Biochemist: One arginine stands out at this site. It sits on a strand of the target, and in the starting model two acidic residues of the binder form salt bridges with it. The target is a bacterial NAD(P)-binding domain-containing protein, and the binder is a minibinder of 74 residues. Here are the two chains.

Target sequence: MDVGFVGLGNMGFPMAARLRAAGHRVVVYDTRPGVVGRAVEAGAERADSVREVADRVPTVLASLPTPQASEAVTAEVAGGTLVQRFVDLSTVGSQAAQRNSALLAERGIAALDSPVSGGVHGAE

Starting binder sequence: SYMTQEVEEIEIDGRRGYRVRIYDEDGNILLEVDFYKDEETGEPVIVKERNSKIDEELIYLLMFPVITYRDRNQ

In silico complex, binder last:
Amino acid sequence: MDVGFVGLGNMGFPMAARLRAAGHRVVVYDTRPGVVGRAVEAGAERADSVREVADRVPTVLASLPTPQASEAVTAEVAGGTLVQRFVDLSTVGSQAAQRNSALLAERGIAALDSPVSGGVHGAE
Amino acid sequence: SYMTQEVEEIEIDGRRGYRVRIYDEDGNILLEVDFYKDEETGEPVIVKERNSKIDEELIYLLMFPVITYRDRNQ
Repeated sequence: MDVGFVGLGNMGFPMAARLRAAGHRVVVYDTRPGVVGRAVEAGAERADSVREVADRVPTVLASLPTPQASEAVTAEVAGGTLVQRFVDLSTVGSQAAQRNSALLAERGIAALDSPVSGGVHGAE
Repeated sequence: SYMTQEVEEIEIDGRRGYRVRIYDEDGNILLEVDFYKDEETGEPVIVKERNSKIDEELIYLLMFPVITYRDRNQ
């Protein structure tokens, strides 16, 4: 598979690394060049912006620390030329998630809000 | 289109497993998958699936973050 991964923090880096170890092509971006360099050493491909990721792969995953980061990334993904699906692994709240999905829908990009931490444990 | 995910921890044959459900905008279930992590390979192993129209590649991509999150939070 060809996938993009935006956000290489404590959760994002190991997720991107696991996808790469499974033999998938992974195009990565983070605002921090050091963490991008480490991902490239593990076999990922560098992108220099979110827009570049969205221009190079059909599926983009994101793991981001704040709703503001999620909205900024979503706006750039919405301008991408190859992207068809956006999976936001971030926990950003329903208002931000709804705004993000509406923007992506205008571009024909399928959106999945996929918070991995908020399932059974968060619902209580 | 807009989809949302729920994750539930379940027991599969005495071991930790997971149930992922995907819903459409209207609340209809598009996918329910039960899986566990193969401890030798780290790969997800599906034991049960009900899938109306979710792409196999997307199903695969949804299971990795669940496994990764649990590994990091043990």

Which residues are involved, and what else holds the pair together?

Structural biologist: The arginine is the target's R85, and the binder's D55 and E57 are the acids. Two larger elements surround them. Strand 1 of the binder runs beside the target strand at A111 to D113, with backbone hydrogen bonds from S1, M3 and Q5. Helix 1 of the binder, which includes Y60, L61, F64, P65, T68, Y69 and R72, lies over target residues such as M1, M11, P14, M15, R18 and L19. Everything here about structure and binding is computed by models, and none of it is an experimental result.

Biochemist: Start on strand 1 with E11→T, which replaces a charged side chain with a small polar one. How does it fare?

Structural biologist: This variant comes out level with the starting design in the prediction, so the start remains the running best. E11 has no steady contact with the target, and neither does T11. Removing a charge probably matters little where no partner is nearby.

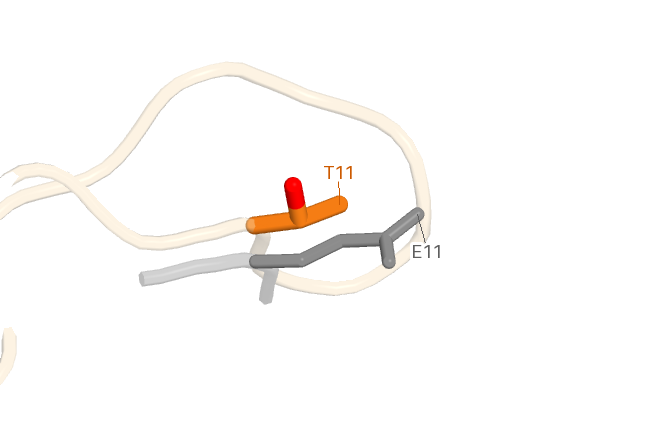
E11→T on the binder, with the old side chain in gray and the new one in orange; no target residue is close enough to be drawn. Each close-up shows one of several predicted models, with close polar atoms joined by dashes; only those that persist from model to model count as bonds in the text.

Biochemist: Q5→M is on the same strand but nearer its start. It exchanges a polar amide for a nonpolar thioether. What happens?

Structural biologist: Again the prediction puts it level, and Q5 stays in the running best. Q5 pairs with the target's D113 through the backbone, and it both hydrogen-bonds to and packs against the target's S114. M5 keeps only the packing on S114. A nonpolar side chain cannot replace the amide's hydrogen bond, yet the loss carries no visible cost, and the contacts don't say why.

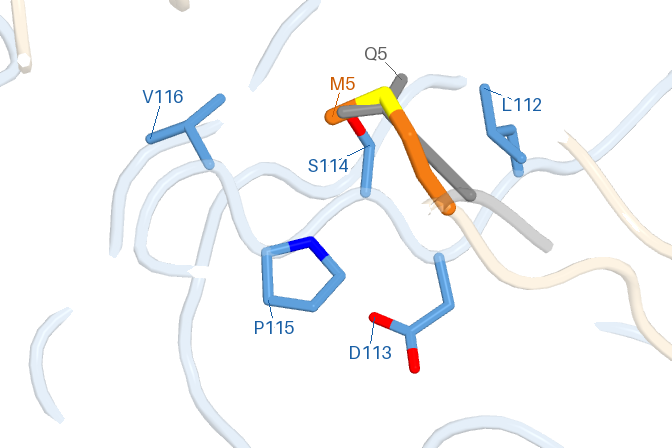
Q5→M on the binder, with target residues L112, D113, S114, P115 and V116.

Biochemist: Next is E8→I, also on strand 1, a charged residue giving way to a branched nonpolar one. Does that change the ranking?

Structural biologist: No, the variant neither gains nor loses ground in the prediction, and E8 is kept. The glutamate makes no lasting contact with the target, and the isoleucine finds none either. Added nonpolar surface likely brings little when it has nothing to rest against.

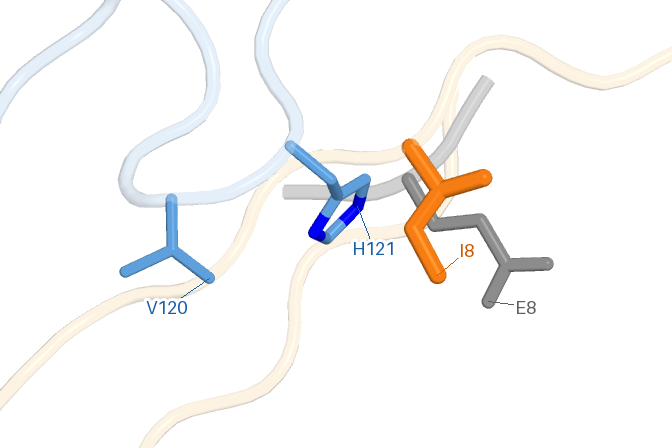
E8→I on the binder, with target residues V120 and H121.

Biochemist: Move to the far end of helix 1. R72→E reverses the charge there. What is the result?

Structural biologist: It comes out level with the running best, which keeps R72. That is surprising, because the contacts change a good deal. The arginine side chain hydrogen-bonds to the backbone of the target's N10 and packs on the target's M11 and P14, while E72 holds none of these steadily. The arginine's contacts may add little to the predicted binding.

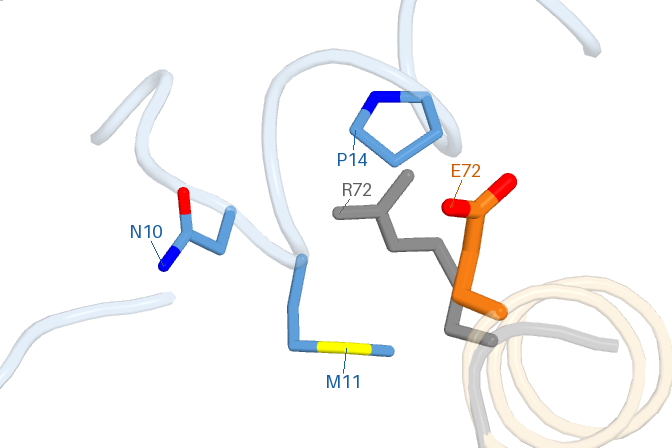
R72→E on the binder, with target residues N10, M11 and P14.

Biochemist: Y69→W, a little earlier on helix 1, exchanges one aromatic side chain for a larger one. Where does it land?

Structural biologist: Level once more in the prediction, so Y69 stays. The tyrosine packs on M11, V116 and S117 of the target. The tryptophan keeps all three and also reaches the target's V120. Both are broad aromatics that can cover this patch, which probably explains why they rank alike.

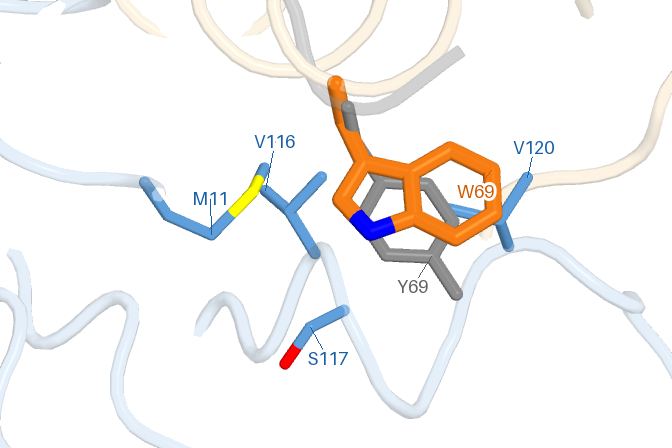
Y69→W on the binder, with target residues M11, V116, S117 and V120.

Biochemist: E43→Q on strand 4 removes a negative charge and changes the size very little. What does the prediction make of it?

Structural biologist: It sees no real difference, and E43 remains. In this model the glutamate only grazes the target's A22, and the glutamine does the same. Alanine offers a charge nothing to pair with, so losing the charge plausibly goes unnoticed.

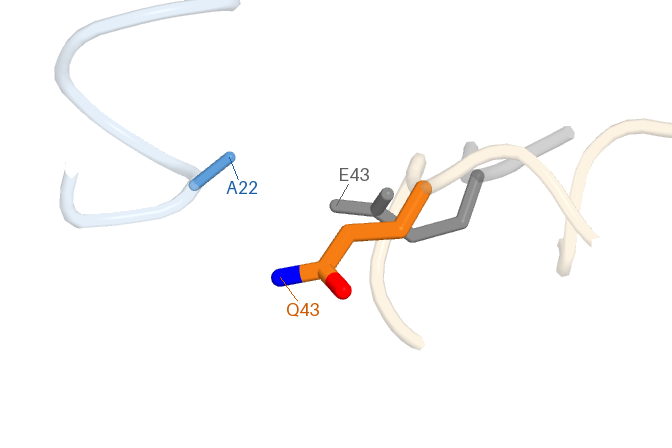
E43→Q on the binder, with target residue A22.

Biochemist: Position 8 comes up again, this time as E8→A, which trims the side chain almost completely. What is the effect?

Structural biologist: The variant ties with the running best, and E8 is retained. Neither the glutamate nor the alanine touches the target steadily. Together with E8→I, this suggests that the side chain here has little influence on predicted binding, whether it is charged, bulky or tiny.

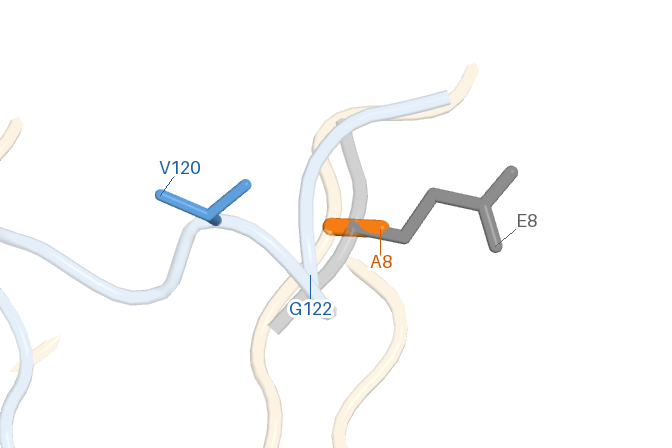
E8→A on the binder, with target residues V120 and G122.

Biochemist: P65→L is in helix 1, where a compact ring gives way to a longer, flexible nonpolar side chain. How does it rank?

Structural biologist: It comes out ahead in the prediction, by a plain margin, and becomes the running best. P65 packs on the target's M15 and L89; L65 keeps both and adds the target's L61. Nearby, the binder's T68 now packs on the target's R18 instead of P14, and the binder's own L61 loses its packing on the target's V3. The likely benefit is leucine's longer reach across a nonpolar patch.

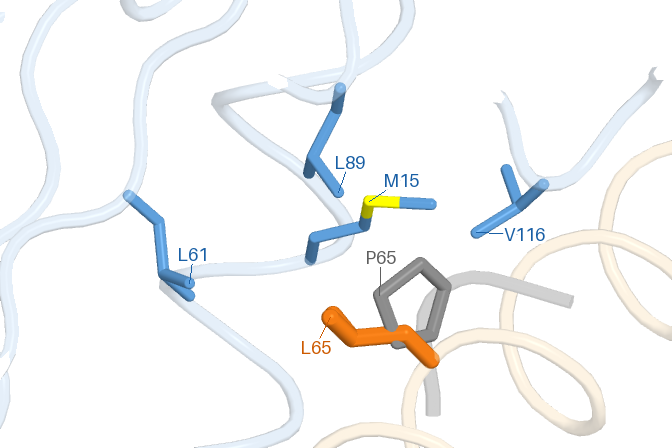
P65→L on the binder, with target residues M15, L61, L89 and V116.

Biochemist: With L65 carried forward, consider L61→I on the binder's helix 1. The two side chains are the same size but branch differently. Any movement?

Structural biologist: None in the ranking: the variant is level, and the binder keeps L61. The leucine packs on the target's M1, L19 and L61, while the isoleucine keeps M1 and L61 but lets go of L19. Elsewhere, the binder's D55 and E57 now pack on the target's R85, and Q5 gives up its packing on S114. Similar size and greasiness probably make the two interchangeable here.

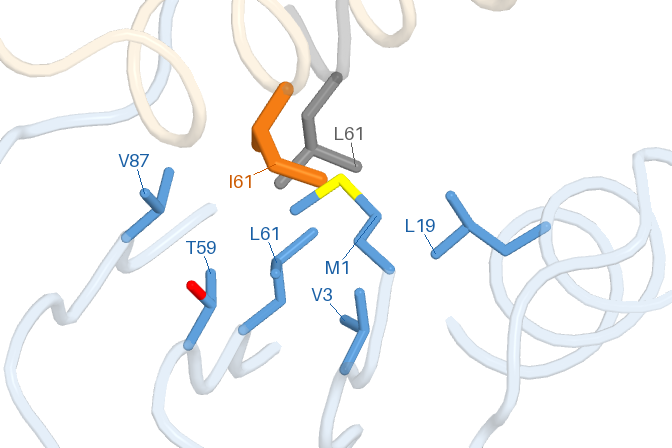
L61→I on the binder, with target residues M1, V3, L19, T59, L61 and V87.

Biochemist: E11→T returns, now in the background that contains L65. Does the new background matter?

Structural biologist: It does not seem to, since the variant again comes out level and E11 stays. As before, neither side chain has a steady partner on the target, so the exchange of charge for a small polar group probably goes unfelt.

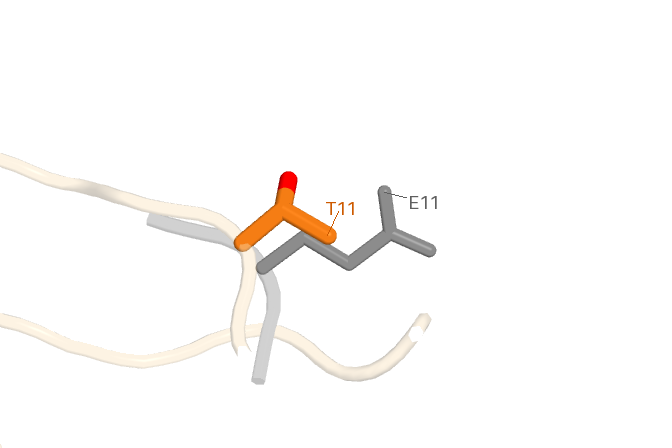
E11→T on the binder carrying L65; no target residue is close enough to be drawn.

Biochemist: R72→V swaps the long, charged side chain near the end of helix 1 for a short nonpolar one. How does that compare?

Structural biologist: The prediction places it level, and the running best keeps R72. In this background the arginine hydrogen-bonds to the backbone of the target's N10 and packs on the target's P14. The valine cannot make that hydrogen bond but still packs on P14. Since R72→E is also level, the arginine looks replaceable in the prediction.

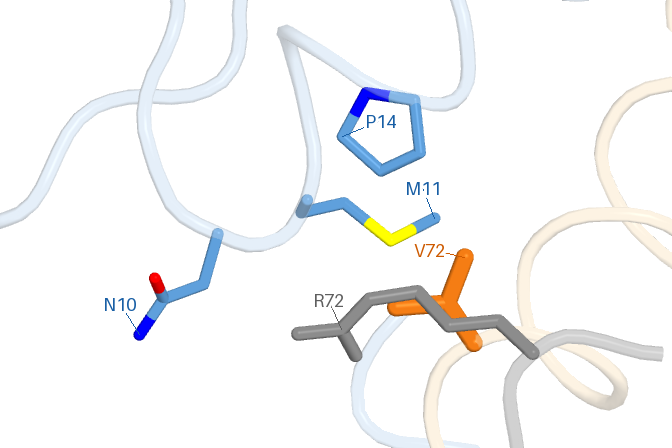
R72→V on the binder, with target residues N10, M11 and P14.

Biochemist: Back on strand 1, E9→L replaces an acid with a nonpolar side chain. What comes of it?

Structural biologist: Nothing measurable in the ranking; it is level, and E9 is kept. The glutamate packs on the target's A123 and lies close to the target's E124, which carries the same charge. L9 makes no steady contact. Relief from repulsion and loss of packing may offset each other.

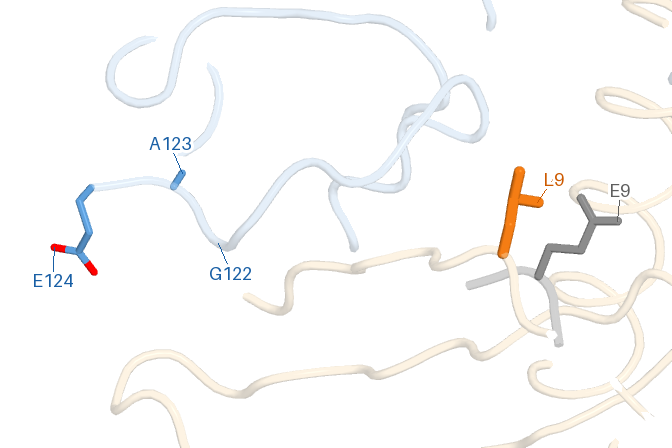
E9→L on the binder, with target residues G122, A123 and E124.

Biochemist: I22→L is on strand 2, another exchange between two nonpolar side chains of equal size. Which way does it go?

Structural biologist: Neither way: the variant is on a par with the running best, which holds on to I22. Both side chains pack on the target's L112. One aliphatic group of this size appears to serve as well as the other.

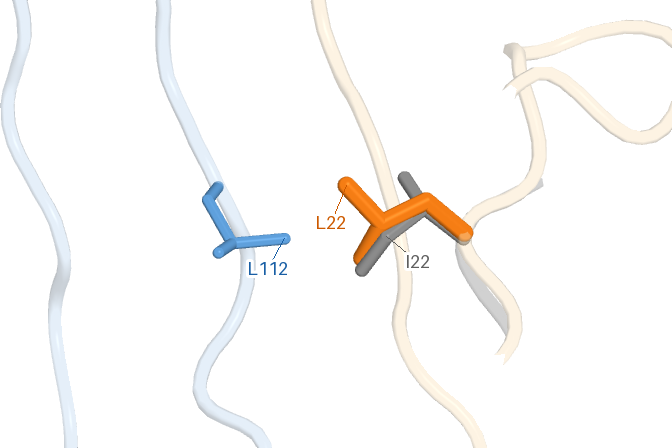
I22→L on the binder, with target residue L112.

Biochemist: Position 9 again, with E9→N. This residue is polar like glutamate but shorter and uncharged. Does it behave differently from leucine?

Structural biologist: It ranks the same way, level in the prediction, so E9 remains. N9, like L9, loses the packing on the target's A123 and also removes the like charge near the target's E124. The same trade-off could apply, since both substitutions remove the charge and the contact together.

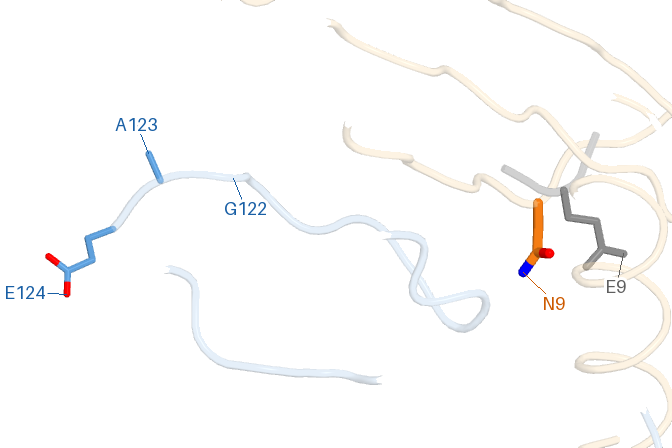
E9→N on the binder, with target residues G122, A123 and E124.

Biochemist: F64→L sits beside L65 on helix 1 and replaces an aromatic ring with a smaller aliphatic side chain. What does the prediction say?

Structural biologist: This variant comes out far ahead and becomes the running best, now carrying both L64 and L65. The local contacts would not suggest it. F64 packs on the target's R18, L19 and A22, whereas L64 only brushes those residues and H24. Y60 of the binder also gives up its packing on the target's M1 and H24, along with its hydrogen bond to H24. In return, L65 gains packing on the target's L19, and T68 packs on P14 again. The smaller side chain may leave room for L65 to settle, but the contacts don't account for so large a gain.

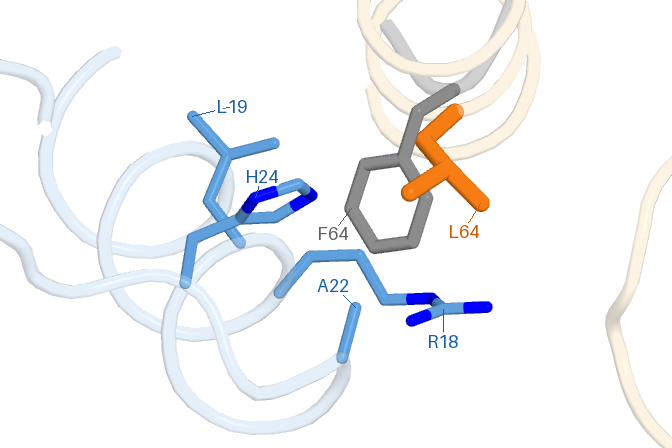
F64→L on the binder, with target residues R18, L19, A22 and H24.

Biochemist: In that new background, L61→Y puts a large aromatic with a hydroxyl group on the binder's helix 1. How does it do?

Structural biologist: It falls far behind in the prediction, and the running best keeps L61. The leucine packs on the target's L19. Y61 packs on L19 too, and on the target's V3 and T59, but the whole pose shifts. S1 and M3 of the binder lose their backbone hydrogen bonds with the target's A111, and M3 no longer packs on L112. K37 of the binder also comes near the target's R18, which has the same charge, while Y60 recovers its packing on M1 and hydrogen bond to H24. Tyrosine is probably too bulky to fit here without disturbing the strand pairing.

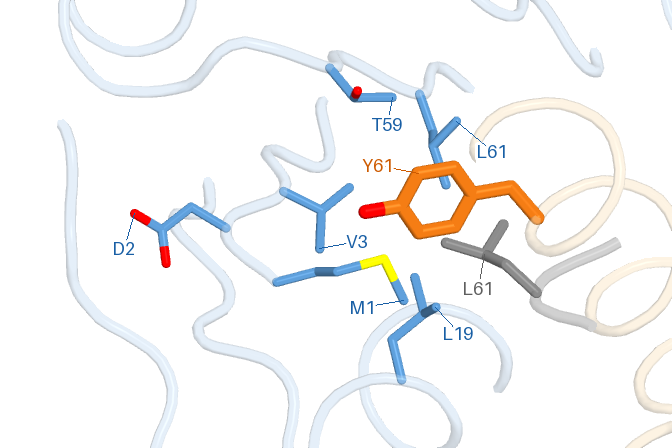
L61→Y on the binder, with target residues M1, D2, V3, L19, T59 and L61.

Biochemist: R70→Y, further along the helix, trades a positive charge for an aromatic ring. What changes?

Structural biologist: Very little, and the variant is level with the running best, so R70 stays. The arginine just grazes the target's V116 and G118, and the tyrosine grazes V116 alone. With such slight contact on either side, the character of the side chain probably counts for little.

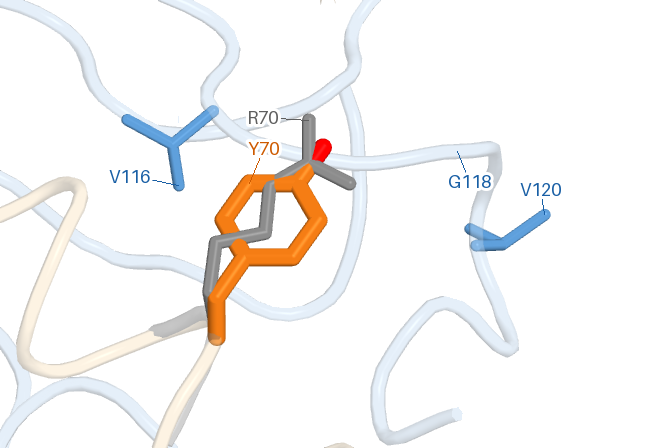
R70→Y on the binder, with target residues V116, G118 and V120.

Biochemist: L61→I also comes up again, now with both L64 and L65 present. Does it hold its place?

Structural biologist: It does, coming out level as it does in the earlier background, and L61 is retained. The leucine packs on the target's L19; the isoleucine packs on L19 and also on M1 and H24. The extra contacts bring no predicted gain. An aliphatic side chain of this size seems to be enough, whichever way it branches.

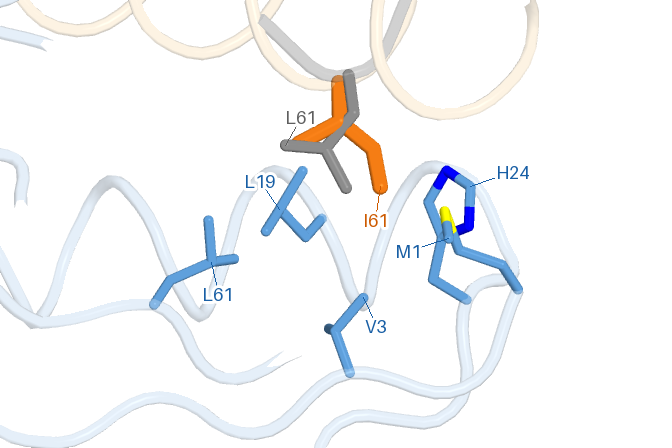
L61→I on the binder, with target residues M1, V3, L19, H24 and L61.

Biochemist: L58→I makes the same exchange one helical turn earlier. Is the outcome the same?

Structural biologist: No, this variant comes out behind in the prediction, by a plain margin, and L58 stays. L58 packs on the target's R85. I58 keeps that contact and adds the target's M1, while the binder's L61 gains packing on the target's L61. Nothing in the list is lost, so the contacts don't explain the drop.

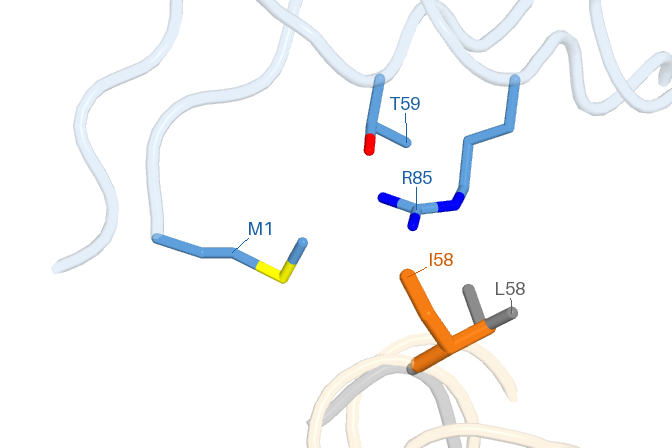
L58→I on the binder, with target residues M1, T59 and R85.

Biochemist: Which design stands at the end, then, and how does it differ from the start?

Structural biologist: The best design is the start with F64→L + P65→L, and it comes out far ahead of the start in the prediction. P65→L is ahead on its own. F64→L is seen only with L65 already present, so its effect without L65 is unknown. In the final model, which is predicted with confidence, R18 of the target forms a salt bridge with the binder's E43 and receives a hydrogen bond from the backbone of G42.

Final binder sequence: SYMTQEVEEIEIDGRRGYRVRIYDEDGNILLEVDFYKDEETGEPVIVKERNSKIDEELIYLLMLLVITYRDRNQ

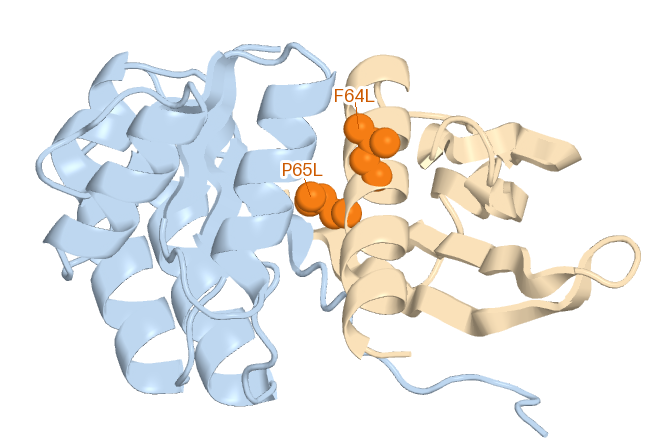
The whole final complex, with the target in pale blue, the binder in pale orange, and the side chains that differ from the start, L64 and L65, as orange spheres.

Biochemist: What does this target want from a binder?

Structural biologist: The predictions favor two elements working together. The first is a strand whose backbone pairs with the target's A111 and D113, through S1, M3 and Q5. The variant that loses the A111 pairing falls far behind, although its whole pose shifts, so the pairing can't take all the blame. L62 and I22 also pack on the target's L112; position 22 accepts isoleucine or leucine, and position 62 is untested.

The second is a helix with medium-sized aliphatic side chains facing the target. Position 65 favors leucine over proline, against M15, L19 and L89. Position 64 favors leucine over phenylalanine, at least beside L65. Position 61 accepts leucine or isoleucine but not tyrosine, and position 58 favors leucine over isoleucine near R85. Position 69 takes either tyrosine or tryptophan over M11, V116 and S117.

Other positions look forgiving. The substitutions tried at 5, 8, 9, 11, 70 and 72 all come out level, even where a hydrogen bond disappears. Position 43 does too, but glutamine is tried there only in the starting background, where E43 has no salt bridge with R18, so keeping the glutamate is the cautious choice.

The things to avoid are a bulky aromatic at 61, phenylalanine at 64 when leucine is at 65, and isoleucine at 58. It is also unwise to judge a substitution by its number of contacts: F64→L gives up several and ranks far ahead, while L58→I gains some and ranks behind.